# Substitutions in an antibody Fv against a YdhG-like protein

The target is a YdhG-like domain-containing protein from unclassified Candidatus Dadabacteria; the sequence used may be just one domain of it.

Target sequence: MTIDEYMAKVPAGRRGRVEEIMGRTRSWFPDARITIRYRIPTFVIGRNWVSVANQKGYVSVYTCSQEHIAPYIEKHPGIKHGTGCLNFRDRDEIDFGDLMEVVSRALTMKKA

Starting Fv, heavy and light variable domains: VH: QVQLQESGPGLVKPSETLSLTCTVSGYSMSDFYAENWIRQPFGKGLEWMGYILHNGSTYFNPSLKNRVTISRDTSKNQFSLKLSSVTAADTAVYYCARVEGRAGPSYWGQGTTVTVSS VL: DIQMTQSPSSLSASVGDRVTITCRASQDTGEWLNWYQQKPGKAPKLLIYYDDELQSGVPSRFSGSGSGTDYTFTISSLQPEDIATYFCQQDTSDSMTFGGGTKLEIK

In silico complex, binder last:
């Protein structure tokens, strides 16, 4: 599966949001390699990664650690999240300044 | 710790559907995971059959010619394999295995032998 | 599909020897390459992930290295309990593929 094939399967109402998150991530980290891993768009720098996925009810930004998402959830306590992911419902506004910190941690911090 | 256990019949007749279940127990920290079926014919290598992701998305090995279905029952913490139209070539040890944000499966069941014979 | 060619298919070595096993991928795997140990009658056990990361609890005599299409697994000093079959595995794409395995025996 290619990135274009993945995007073609994203519902039209969500495609713009997925594209914006990915586009900003590429702008922030132009040296990151972009691939599909386990059918999900994934940015990679060395051993570090962040993934962006369309889900049934939201768009997810996956990281491997609570430490990566902590600064976002502290500032935005109403946002749905897992132990290492942010889940943006259609009604949620995305703060891209704060998201940049999450993505930066995911792509540059050493894993514990 | 996540633990996996395969269950199902050890003997299946040719042309029938092989059906196995993997029970997942223990605590998981991961938001992203892939639950896999992997098989190994006796004395041979490992063949990945497919996975179901945490979000329900599935992908199956194309070499198995659309004979594979993987499904999940979250209320029972189980995921299942169906392999249709089996032949003697499908005789193998079947493993369930789980990926949790690491590269490759790090949690494996003990394996269950399935023999396809009349 | 990414094919994995693992060599040698079998290897015999003495306790204390340095053992080297290689995998070649048909396409660049981006270091998404893992190594497993499988003892007779047991499930595979992950030893090395992402080319050279040692799984927790795995002895430091095991190591991985490589890039692109060529990857190497090393046991720095072979021990009697290392008798097993070893597999490489890639998951850089949607599917995963295992190498054919290397059966390691002690002389």
């Amino acid at each position: 599966m290619t990135i274009d094939e993945y995007m073609a399967k994203v519902p039209a109402g969500r495609r713009g949001r997925v594209e914006e998150i990915m586009g900003r991530t590429r702008s922030w980290f132009p040296d990151a390699r972009i691939t599909i891993r386990y059918r999900i768009p994934t940015f990679v720098i060395g051993r570090n990664w962040v993934s962006v996925a369309n889900q049934k009810g939201y768009v997810s930004v996956y990281t491997c650690s609570q430490e990566h998402i902590a600064p976002y959830i502290e500032k935005h306590p109403g946002i749905k999240h897992g132990t290492g992911c942010l889940n943006f419902r259609d009604r949620d506004e995305i703060d891209f300044g704060d998201l940049m910190e999450v993505v930066s941690r995911a792509l540059t911090m050493k894993k514990a | 710790q996540v633990q996996l256990q395969e269950s199902g019949p050890g003997l299946v007749k040719p042309s029938e559907t092989l059906s196995l279940t993997c029970t997942v127990s223990g605590y998981s920290m991961s938001d992203f995971y892939a639950e896999n079926w992997i098989r190994q014919p006796f004395g041979k290598g490992l063949e990945w059959m497919g996975y179901i992701l945490h979000n329900g998305s599935t992908y199956f090995n194309p070499s198995l010619k659309n004979r594979v279905t993987i499904s999940r029952d979250t209320s029972k913490n189980q995921f299942s394999l169906k392999l249709s139209s089996v032949t003697a070539a499908d005789t193998a040890v079947y493993y369930c295995a789980r990926v949790e944000g690491r590269a490759g499966p790090s949690y494996w069941g003990q394996g269950t032998t399935v023999t396809v014979s009349s | 599909d990414i094919q994995m060619t693992q060599s040698p298919s079998s290897l015999s070595a003495s306790v204390g020897d340095r053992v080297t096993i290689t995998c070649r991928a048909s396409q660049d795997t981006g270091e998404w390459l893992n190594w497993y140990q499988q003892k007779p009658g047991k499930a595979p056990k992950l030893l090395i992930y992402y080319d050279d990361e040692l799984q927790s609890g795995v002895p430091s005599r095991f190591s991985g290295s490589g890039s692109g299409t060529d990857y190497t697994f090393t046991i720095s000093s072979l021990q009697p309990e290392d008798i097993a079959t070893y597999f490489c595995q890639q998951d850089t794409s949607d599917s995963m593929t295992f190498g054919g395995g290397t059966k390691l025996e002690i002389k």

The site combines strand residues, including Arg37, Ile40, Trp49, Tyr62 and Cys85, with loop residues such as Tyr38, Arg39, Arg47, Gln55 and Thr83. Binder residues carry H: for the heavy chain or L: for the light, while target residues have no prefix. Numbering runs sequentially along each chain.

All structures and effects on binding here are computational judgments of a modelled interface, not measurements. Each variant is made from, and compared with, the parent, meaning the best design so far.

## H:p.Tyr51Arg

H:p.Tyr51Arg gives a large predicted loss. In the parent, H:Tyr51 in CDR-H2 rests against Tyr38 and Arg39; the variant cannot be placed reliably on the target. Arginine probably suits this spot poorly because it removes an aromatic ring and brings positive charge next to Arg39.

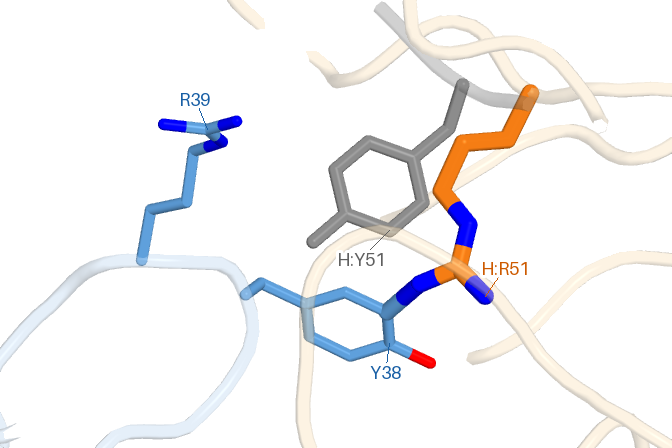
H:p.Tyr51Arg near Tyr38 and Arg39, with the old side chain gray, the new one orange and target residues blue. Dashes in these pictures mark polar contacts in a single prediction; the description keeps to bonds found in a majority of the models.

## H:p.Tyr51His, H:p.Thr58Ser and H:p.Ala103Gly

With H:p.Tyr51His, H:p.Thr58Ser and H:p.Ala103Gly, the Fv is predicted to bind far more weakly. No dependable pose emerges. H:Thr58 only grazes Arg39 in the parent, as H:Ala103 does Arg37, so suspicion falls on the smaller, more polar ring at H:51, although its effect is not isolated.

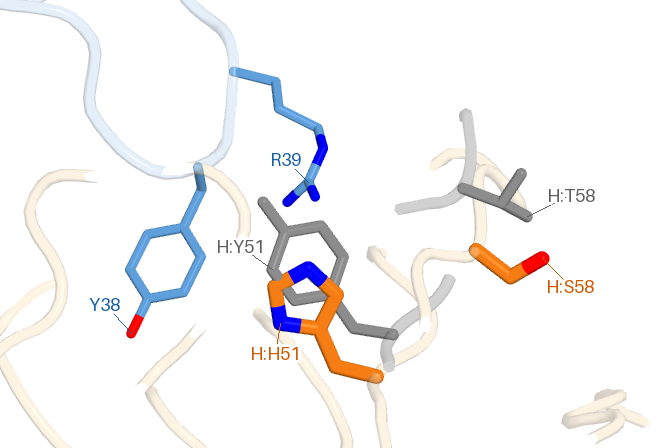
H:p.Tyr51His and H:p.Thr58Ser, shown with Tyr38 and Arg39.

## H:p.Ser30Arg, H:p.Tyr51Asn and H:p.Val99Ile

Combining H:p.Ser30Arg, H:p.Tyr51Asn and H:p.Val99Ile brings a large predicted loss. The binding geometry becomes uncertain. H:Ser30 has no lasting contact in the parent, but H:Tyr51 and H:Val99 both lie against Tyr38. Asparagine offers less packing surface and isoleucine needs more room, so either could disturb the fit around that ring.

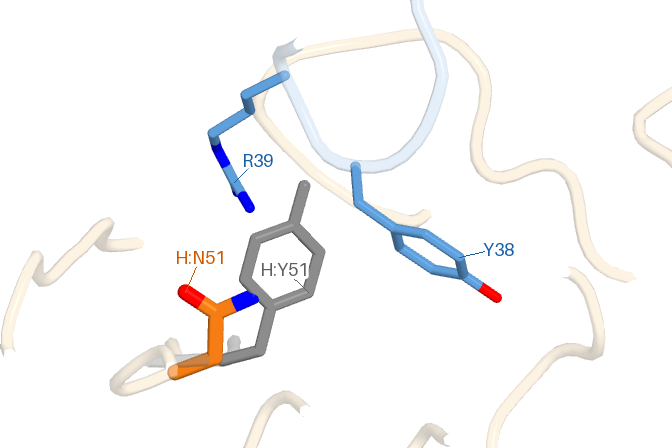
H:p.Tyr51Asn beside Tyr38 and Arg39.

## H:p.Asp31Asn, H:p.Asn55Asp and H:p.Tyr59Phe

The variant carrying H:p.Asp31Asn, H:p.Asn55Asp and H:p.Tyr59Phe is predicted to bind much more weakly. Its pose is unresolved. In the parent, H:Asp31 hydrogen-bonds to the backbone of Thr83, Gly84 and Cys85, H:Asn55 bonds to Gln55, and H:Tyr59 leans on Arg39. A carboxylate is well suited to accepting bonds from consecutive backbone NH groups, making the change at H:31 a plausible but unproven cause.

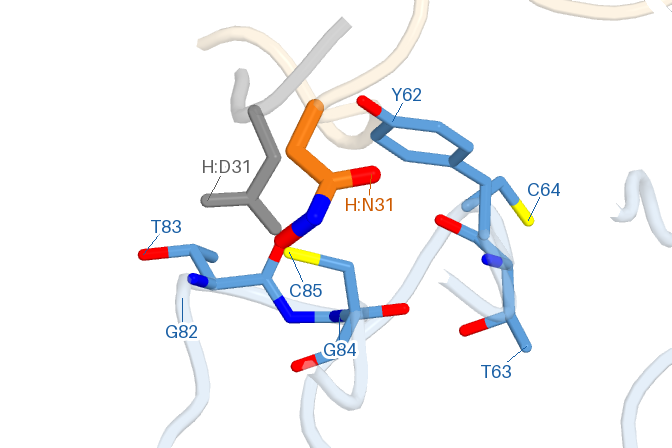
H:p.Asp31Asn with Tyr62 to Cys64 and Gly82 to Cys85.

## H:p.Leu53Trp

A large predicted loss follows H:p.Leu53Trp. The leucine sits against Tyr38, whereas the tryptophan variant has no trustworthy pose. Both side chains are hydrophobic, so the likelier problem is the bulk and shape of the double ring.

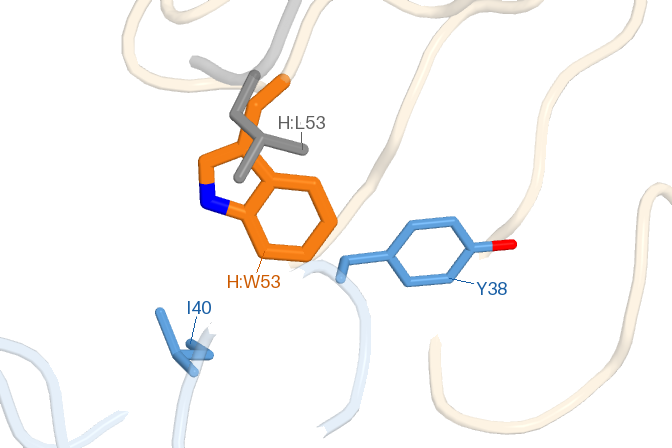
H:p.Leu53Trp next to Tyr38 and Ile40.

## H:p.His54Ile

H:p.His54Ile is predicted to weaken binding. The histidine both touches and hydrogen-bonds to Tyr62, while isoleucine keeps no regular contact with the target. In this parent's pose, giving up that interaction with nothing in return probably accounts for the loss.

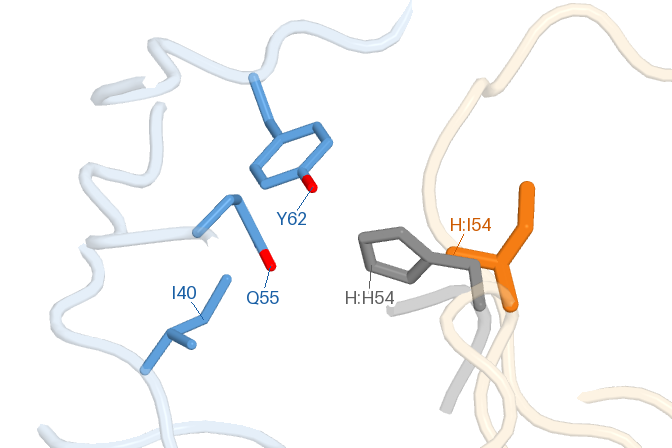
H:p.His54Ile with Ile40, Gln55 and Tyr62.

## H:p.Val99Tyr and L:p.Tyr50Ser

Together, H:p.Val99Tyr and L:p.Tyr50Ser produce a predicted loss. H:Tyr99 keeps valine's contact with Tyr38 and adds packing and a hydrogen bond with Arg37. L:Ser50, however, gives up tyrosine's packing against Gly46 and Arg47 and its bond to the Gly46 backbone. The L:Asp52 salt bridge to Arg47 and the L:Asp91 bond to Tyr38 also disappear. These light-chain losses may outweigh the heavy chain's gains.

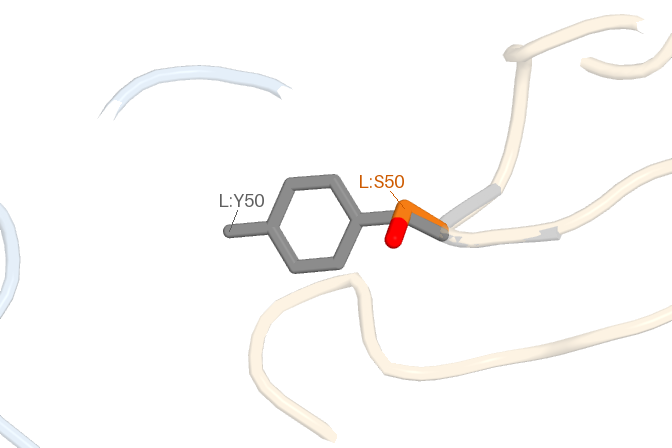
L:p.Tyr50Ser, with the old binder laid onto the new pose and no target residue close enough to draw.

## L:p.Asp91Gln

With L:p.Asp91Gln, the Fv is predicted to bind more weakly. L:Asp91 in CDR-L3 forms a salt bridge with Arg37 and a hydrogen bond with Tyr38; the variant's placement is uncertain. Glutamine is both neutral and longer, so this result cannot distinguish lost charge from crowding.

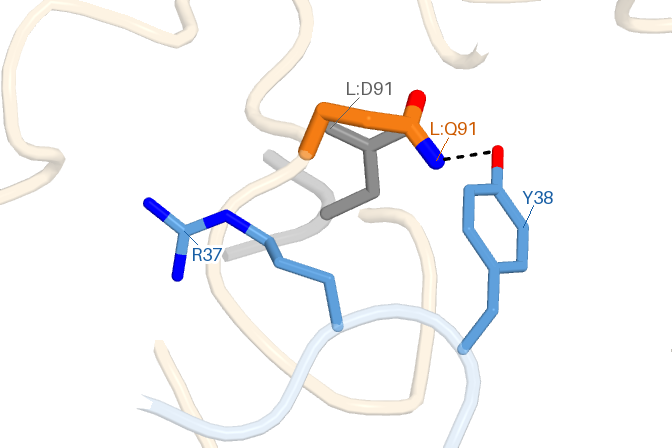
L:p.Asp91Gln beside Arg37 and Tyr38.

## H:p.Arg102Leu

H:p.Arg102Leu gives a large predicted gain, and this variant becomes the parent. The arginine in CDR-H3 merely brushes Arg37. Leucine settles against Val44, Arg47 and Trp49, and its backbone hydrogen-bonds to Arg37. L:Glu31 and L:Tyr50 also engage Arg33, while H:Tyr51 loses touch with Arg39.

The likely explanation has two parts: a positive charge leaves an arginine-rich neighborhood, and a nonpolar side chain covers the greasy surface around Trp49.

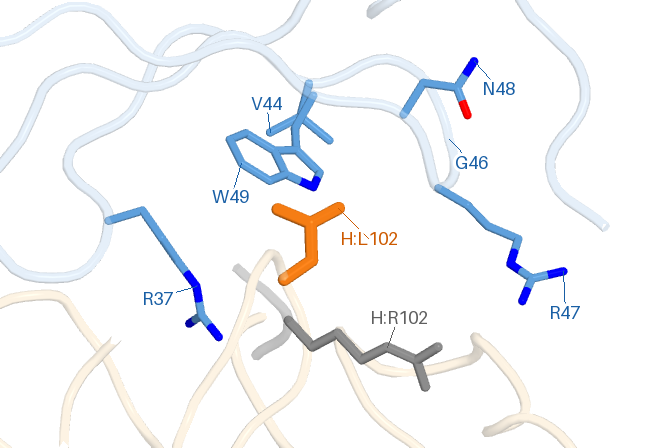
H:p.Arg102Leu with Arg37, Val44 and Gly46 to Trp49, the old binder laid onto the new pose.

## H:p.Leu53Phe, H:p.Tyr59Asp and L:p.Asp91Ser

The combination of H:p.Leu53Phe, H:p.Tyr59Asp and L:p.Asp91Ser is predicted to bind more tightly, and all three are carried forward. The pose shifts. H:Leu53, which by now lies against Arg39, gives way to a phenylalanine nestled among Tyr38, Ile40 and Tyr62. H:Asp59 replaces packing on Arg39 with a salt bridge. L:Ser91 keeps a backbone bond to Arg37 but loses the salt bridge and the bond to Tyr38. Elsewhere, H:Phe32 trades Ile40 for Trp49, and H:His54 draws away from Tyr62.

Aromatic packing and charge pairing are both plausible contributors, but neither can be credited alone. The charge at L:91 is evidently dispensable in this setting.

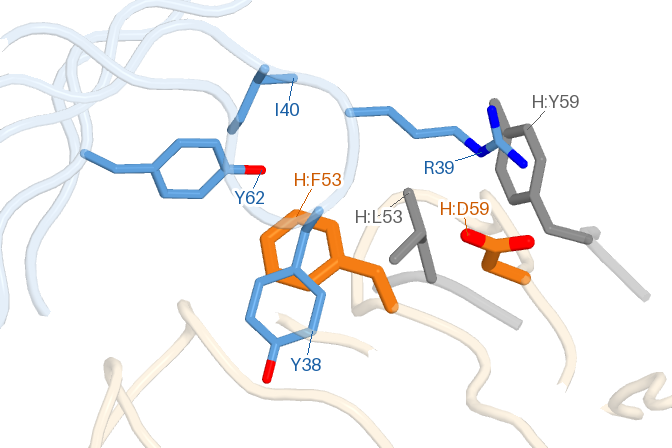
H:p.Leu53Phe and H:p.Tyr59Asp with Tyr38, Arg39, Ile40 and Tyr62.

## H:p.Phe53Trp and H:p.His54Tyr

Pairing H:p.Phe53Trp with H:p.His54Tyr leads to a large predicted loss. No reliable complex is modelled. H:Phe53 already occupies the space by Tyr38, Ile40 and Tyr62, and H:His54 skims Tyr62, so enlarging both may overcrowd the loop. This agrees with the earlier result for tryptophan alone at H:53.

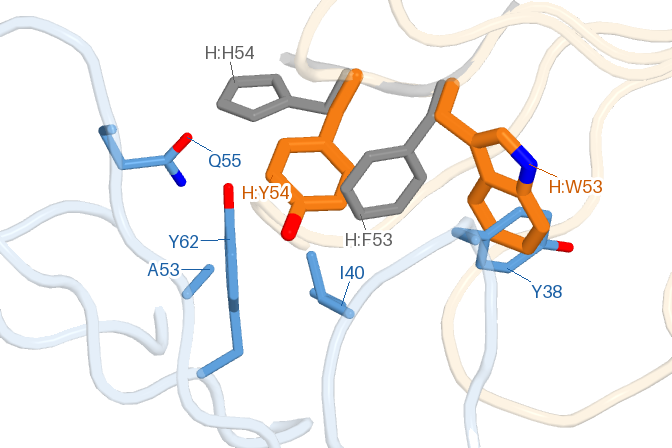
H:p.Phe53Trp and H:p.His54Tyr, laid onto the parent's pose, with Tyr38, Ile40, Ala53, Gln55 and Tyr62.

## H:p.Asn55Gln and H:p.Leu102Ile

H:p.Asn55Gln with H:p.Leu102Ile is predicted to bind more weakly. H:Gln55 touches Gln55 but hydrogen-bonds to Tyr58, whereas asparagine bonds to Gln55. Leucine lies against Arg37 and Trp49; isoleucine lies against Arg47 and Trp49, with a backbone bond to Arg37. These exchanges do not readily explain the loss.

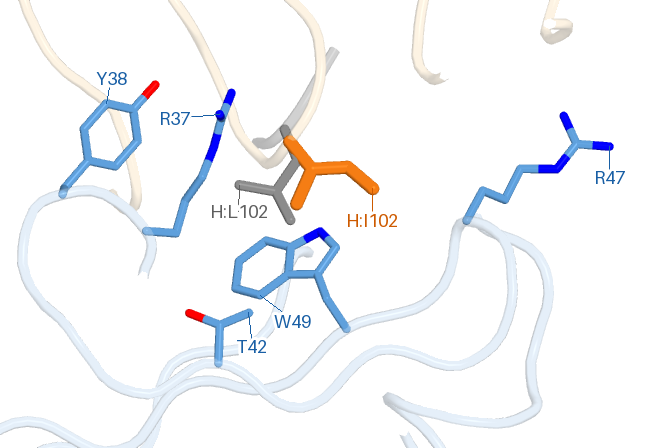
H:p.Leu102Ile among Arg37, Tyr38, Thr42, Arg47 and Trp49.

## H:p.Asp59Asn

H:p.Asp59Asn leaves predicted binding essentially unchanged, and the parent keeps aspartate. The salt bridge to Arg39 becomes a hydrogen bond, and the bridge between L:Asp94 and Arg37 drops out. A neutral polar partner seems enough for Arg39, so the charge at H:59 is probably not what drove the earlier gain.

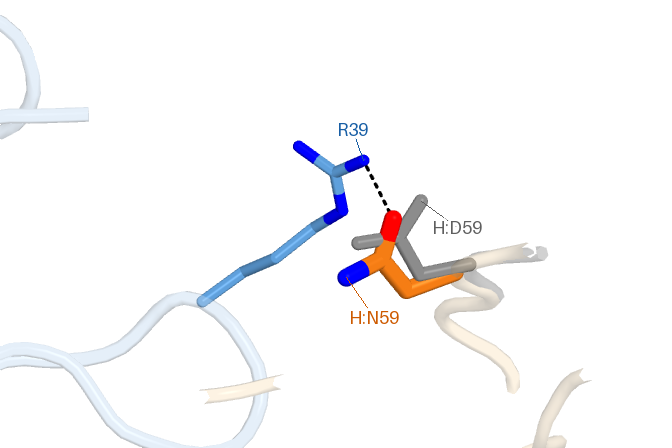
H:p.Asp59Asn beside Arg39.

## H:p.Ser30Lys, H:p.Leu102Glu and L:p.Ser91Tyr

Introducing H:p.Ser30Lys, H:p.Leu102Glu and L:p.Ser91Tyr causes a large predicted loss. H:Lys30 stays at the margin near Thr83, much as serine does. H:Glu102 exchanges leucine's packing on Arg37 and Trp49 for a hydrogen bond to Trp49 and a salt bridge to Lys111. L:Tyr91 loses the backbone bond to Arg37 and finds no stable partner. The new salt bridge apparently cannot offset the lost nonpolar cover, the bulk at L:91, or both.

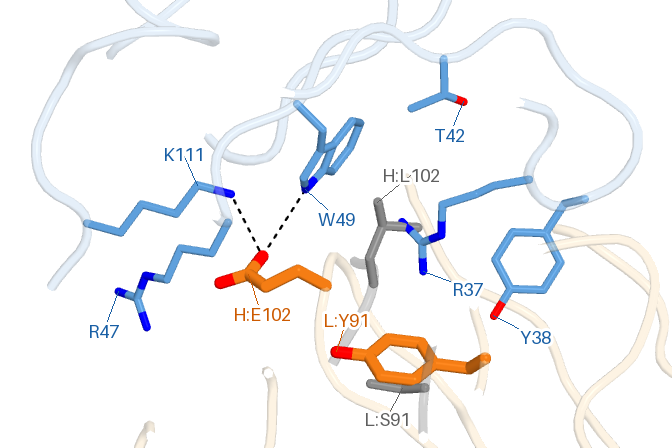
H:p.Leu102Glu and L:p.Ser91Tyr with Arg37, Tyr38, Thr42, Arg47, Trp49 and Lys111.

## H:p.His54Val and H:p.Ser57Asn

H:p.His54Val and H:p.Ser57Asn together yield a predicted gain and define the new parent. H:Val54, like the histidine in the preceding parent, hardly reaches Tyr62, so there is little to lose here, unlike when isoleucine was tried. H:Ser57 only skirts Tyr38 and Arg39, but the longer asparagine bonds to the Tyr38 backbone and rests on Arg39. H:Asp31 regains its bond to the Cys85 backbone, and H:Leu102 adds contact with Tyr38. The contacts point toward asparagine, though the two substitutions are not tested separately.

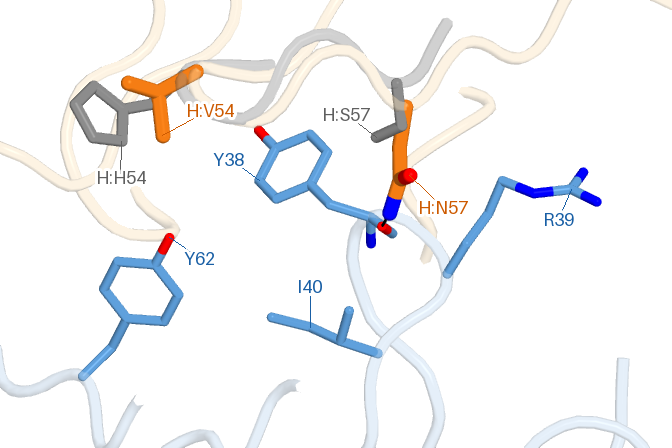
H:p.Ser57Asn and H:p.His54Val with Tyr38, Arg39, Ile40 and Tyr62.

## H:p.Phe32Leu, H:p.Leu102Glu and L:p.Tyr50Glu

With H:p.Phe32Leu, H:p.Leu102Glu and L:p.Tyr50Glu, the Fv is predicted to bind far more weakly. Its position on the target is no longer well defined. In the parent, H:Phe32 meets Tyr38, Trp49 and Tyr62, H:Leu102 covers Arg37, Tyr38 and Trp49, and L:Tyr50 lies along Gly46 and Arg47. Acidic residues might seem natural near arginines, but here they probably fail to replace the packing surface removed.

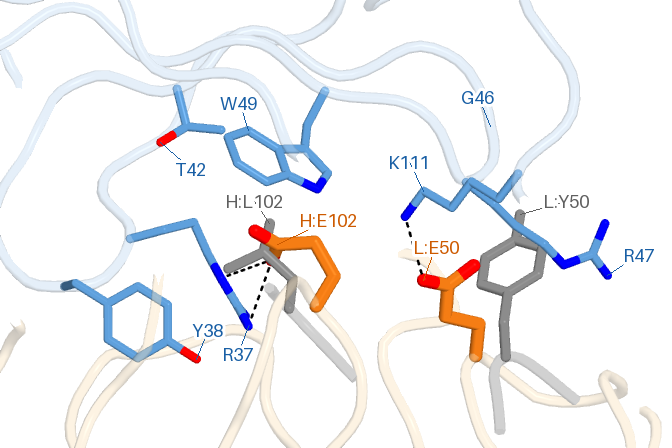
H:p.Leu102Glu and L:p.Tyr50Glu with Arg37, Tyr38, Thr42, Gly46, Arg47, Trp49 and Lys111.

## H:p.Asn55His, H:p.Leu102Gln and L:p.Ser93Trp

The set H:p.Asn55His, H:p.Leu102Gln and L:p.Ser93Trp results in a large predicted loss. H:His55 keeps the bond to Gln55 and adds one to Tyr62. H:Gln102 still touches Arg37 and Trp49 and bonds to Arg37, but leaves Tyr38. L:Trp93, like serine, makes only glancing contact. Meanwhile, L:Asp94 loses its salt bridge to Arg37, and H:Asp31 its bond to Cys85. Those losses, or a polar group at H:102, may outweigh the added bonds.

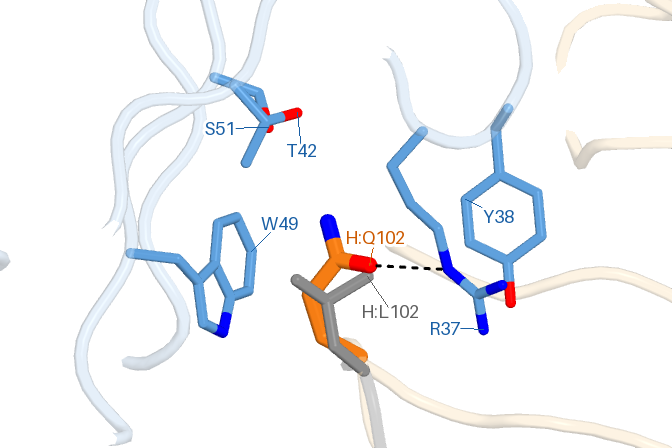
H:p.Leu102Gln with Arg37, Tyr38, Thr42, Trp49 and Ser51.

## The final design

The best design overall carries H:p.Leu53Phe, H:p.His54Val, H:p.Ser57Asn, H:p.Tyr59Asp, H:p.Arg102Leu and L:p.Asp91Ser. It is predicted to bind far more tightly than the starting Fv, and its interface is modelled with confidence.

Final sequences: VH: QVQLQESGPGLVKPSETLSLTCTVSGYSMSDFYAENWIRQPFGKGLEWMGYIFVNGNTDFNPSLKNRVTISRDTSKNQFSLKLSSVTAADTAVYYCARVEGLAGPSYWGQGTTVTVSS VL: DIQMTQSPSSLSASVGDRVTITCRASQDTGEWLNWYQQKPGKAPKLLIYYDDELQSGVPSRFSGSGSGTDYTFTISSLQPEDIATYFCQQSTSDSMTFGGGTKLEIK

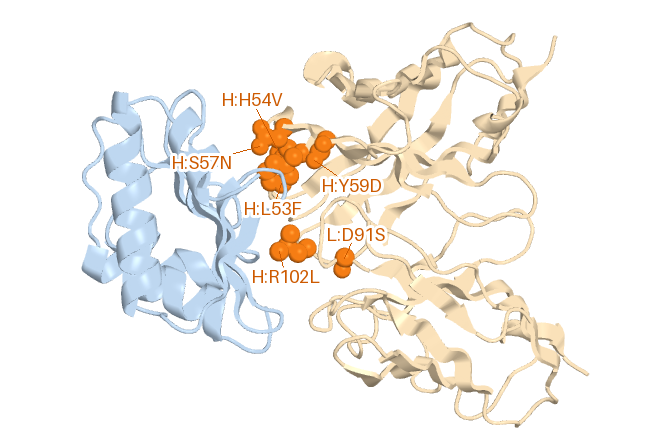
The whole final complex, with the target pale blue, the binder pale orange and side chains that differ from the start as orange spheres.

## What this target wants from a binder

The predictions favor nonpolar cover over Tyr38, Ile40, Trp49 and Tyr62. Tyr38 is the hub, surrounded by H:Phe32, H:Ala34, H:Tyr51, H:Phe53 and H:Leu102. The clearest evidence supports leucine at H:102, followed by tyrosine at H:51. A single aromatic ring appears to suit H:53.

Around this core, the models favor short polar side chains: H:Asp31 for the backbone from Thr83 to Cys85, H:Asn55 for Gln55, and H:Asn57 for the Tyr38 backbone. On the light chain, L:Asp94 pairs with Arg37, L:Glu53 pairs with Arg47, L:Tyr50 covers Gly46 and Arg47, and a small L:Ser91 offers its backbone to Arg37. Aspartate and asparagine serve about equally at H:59. Much of this rests on modelled contacts or combined substitutions and is correspondingly less certain.

The predictions argue against arginine at H:51 or H:102, tryptophan at H:53, and probably long or bulky side chains at L:91. Above all, they disfavor trading nonpolar packing for polar groups, even when a new hydrogen bond or salt bridge results.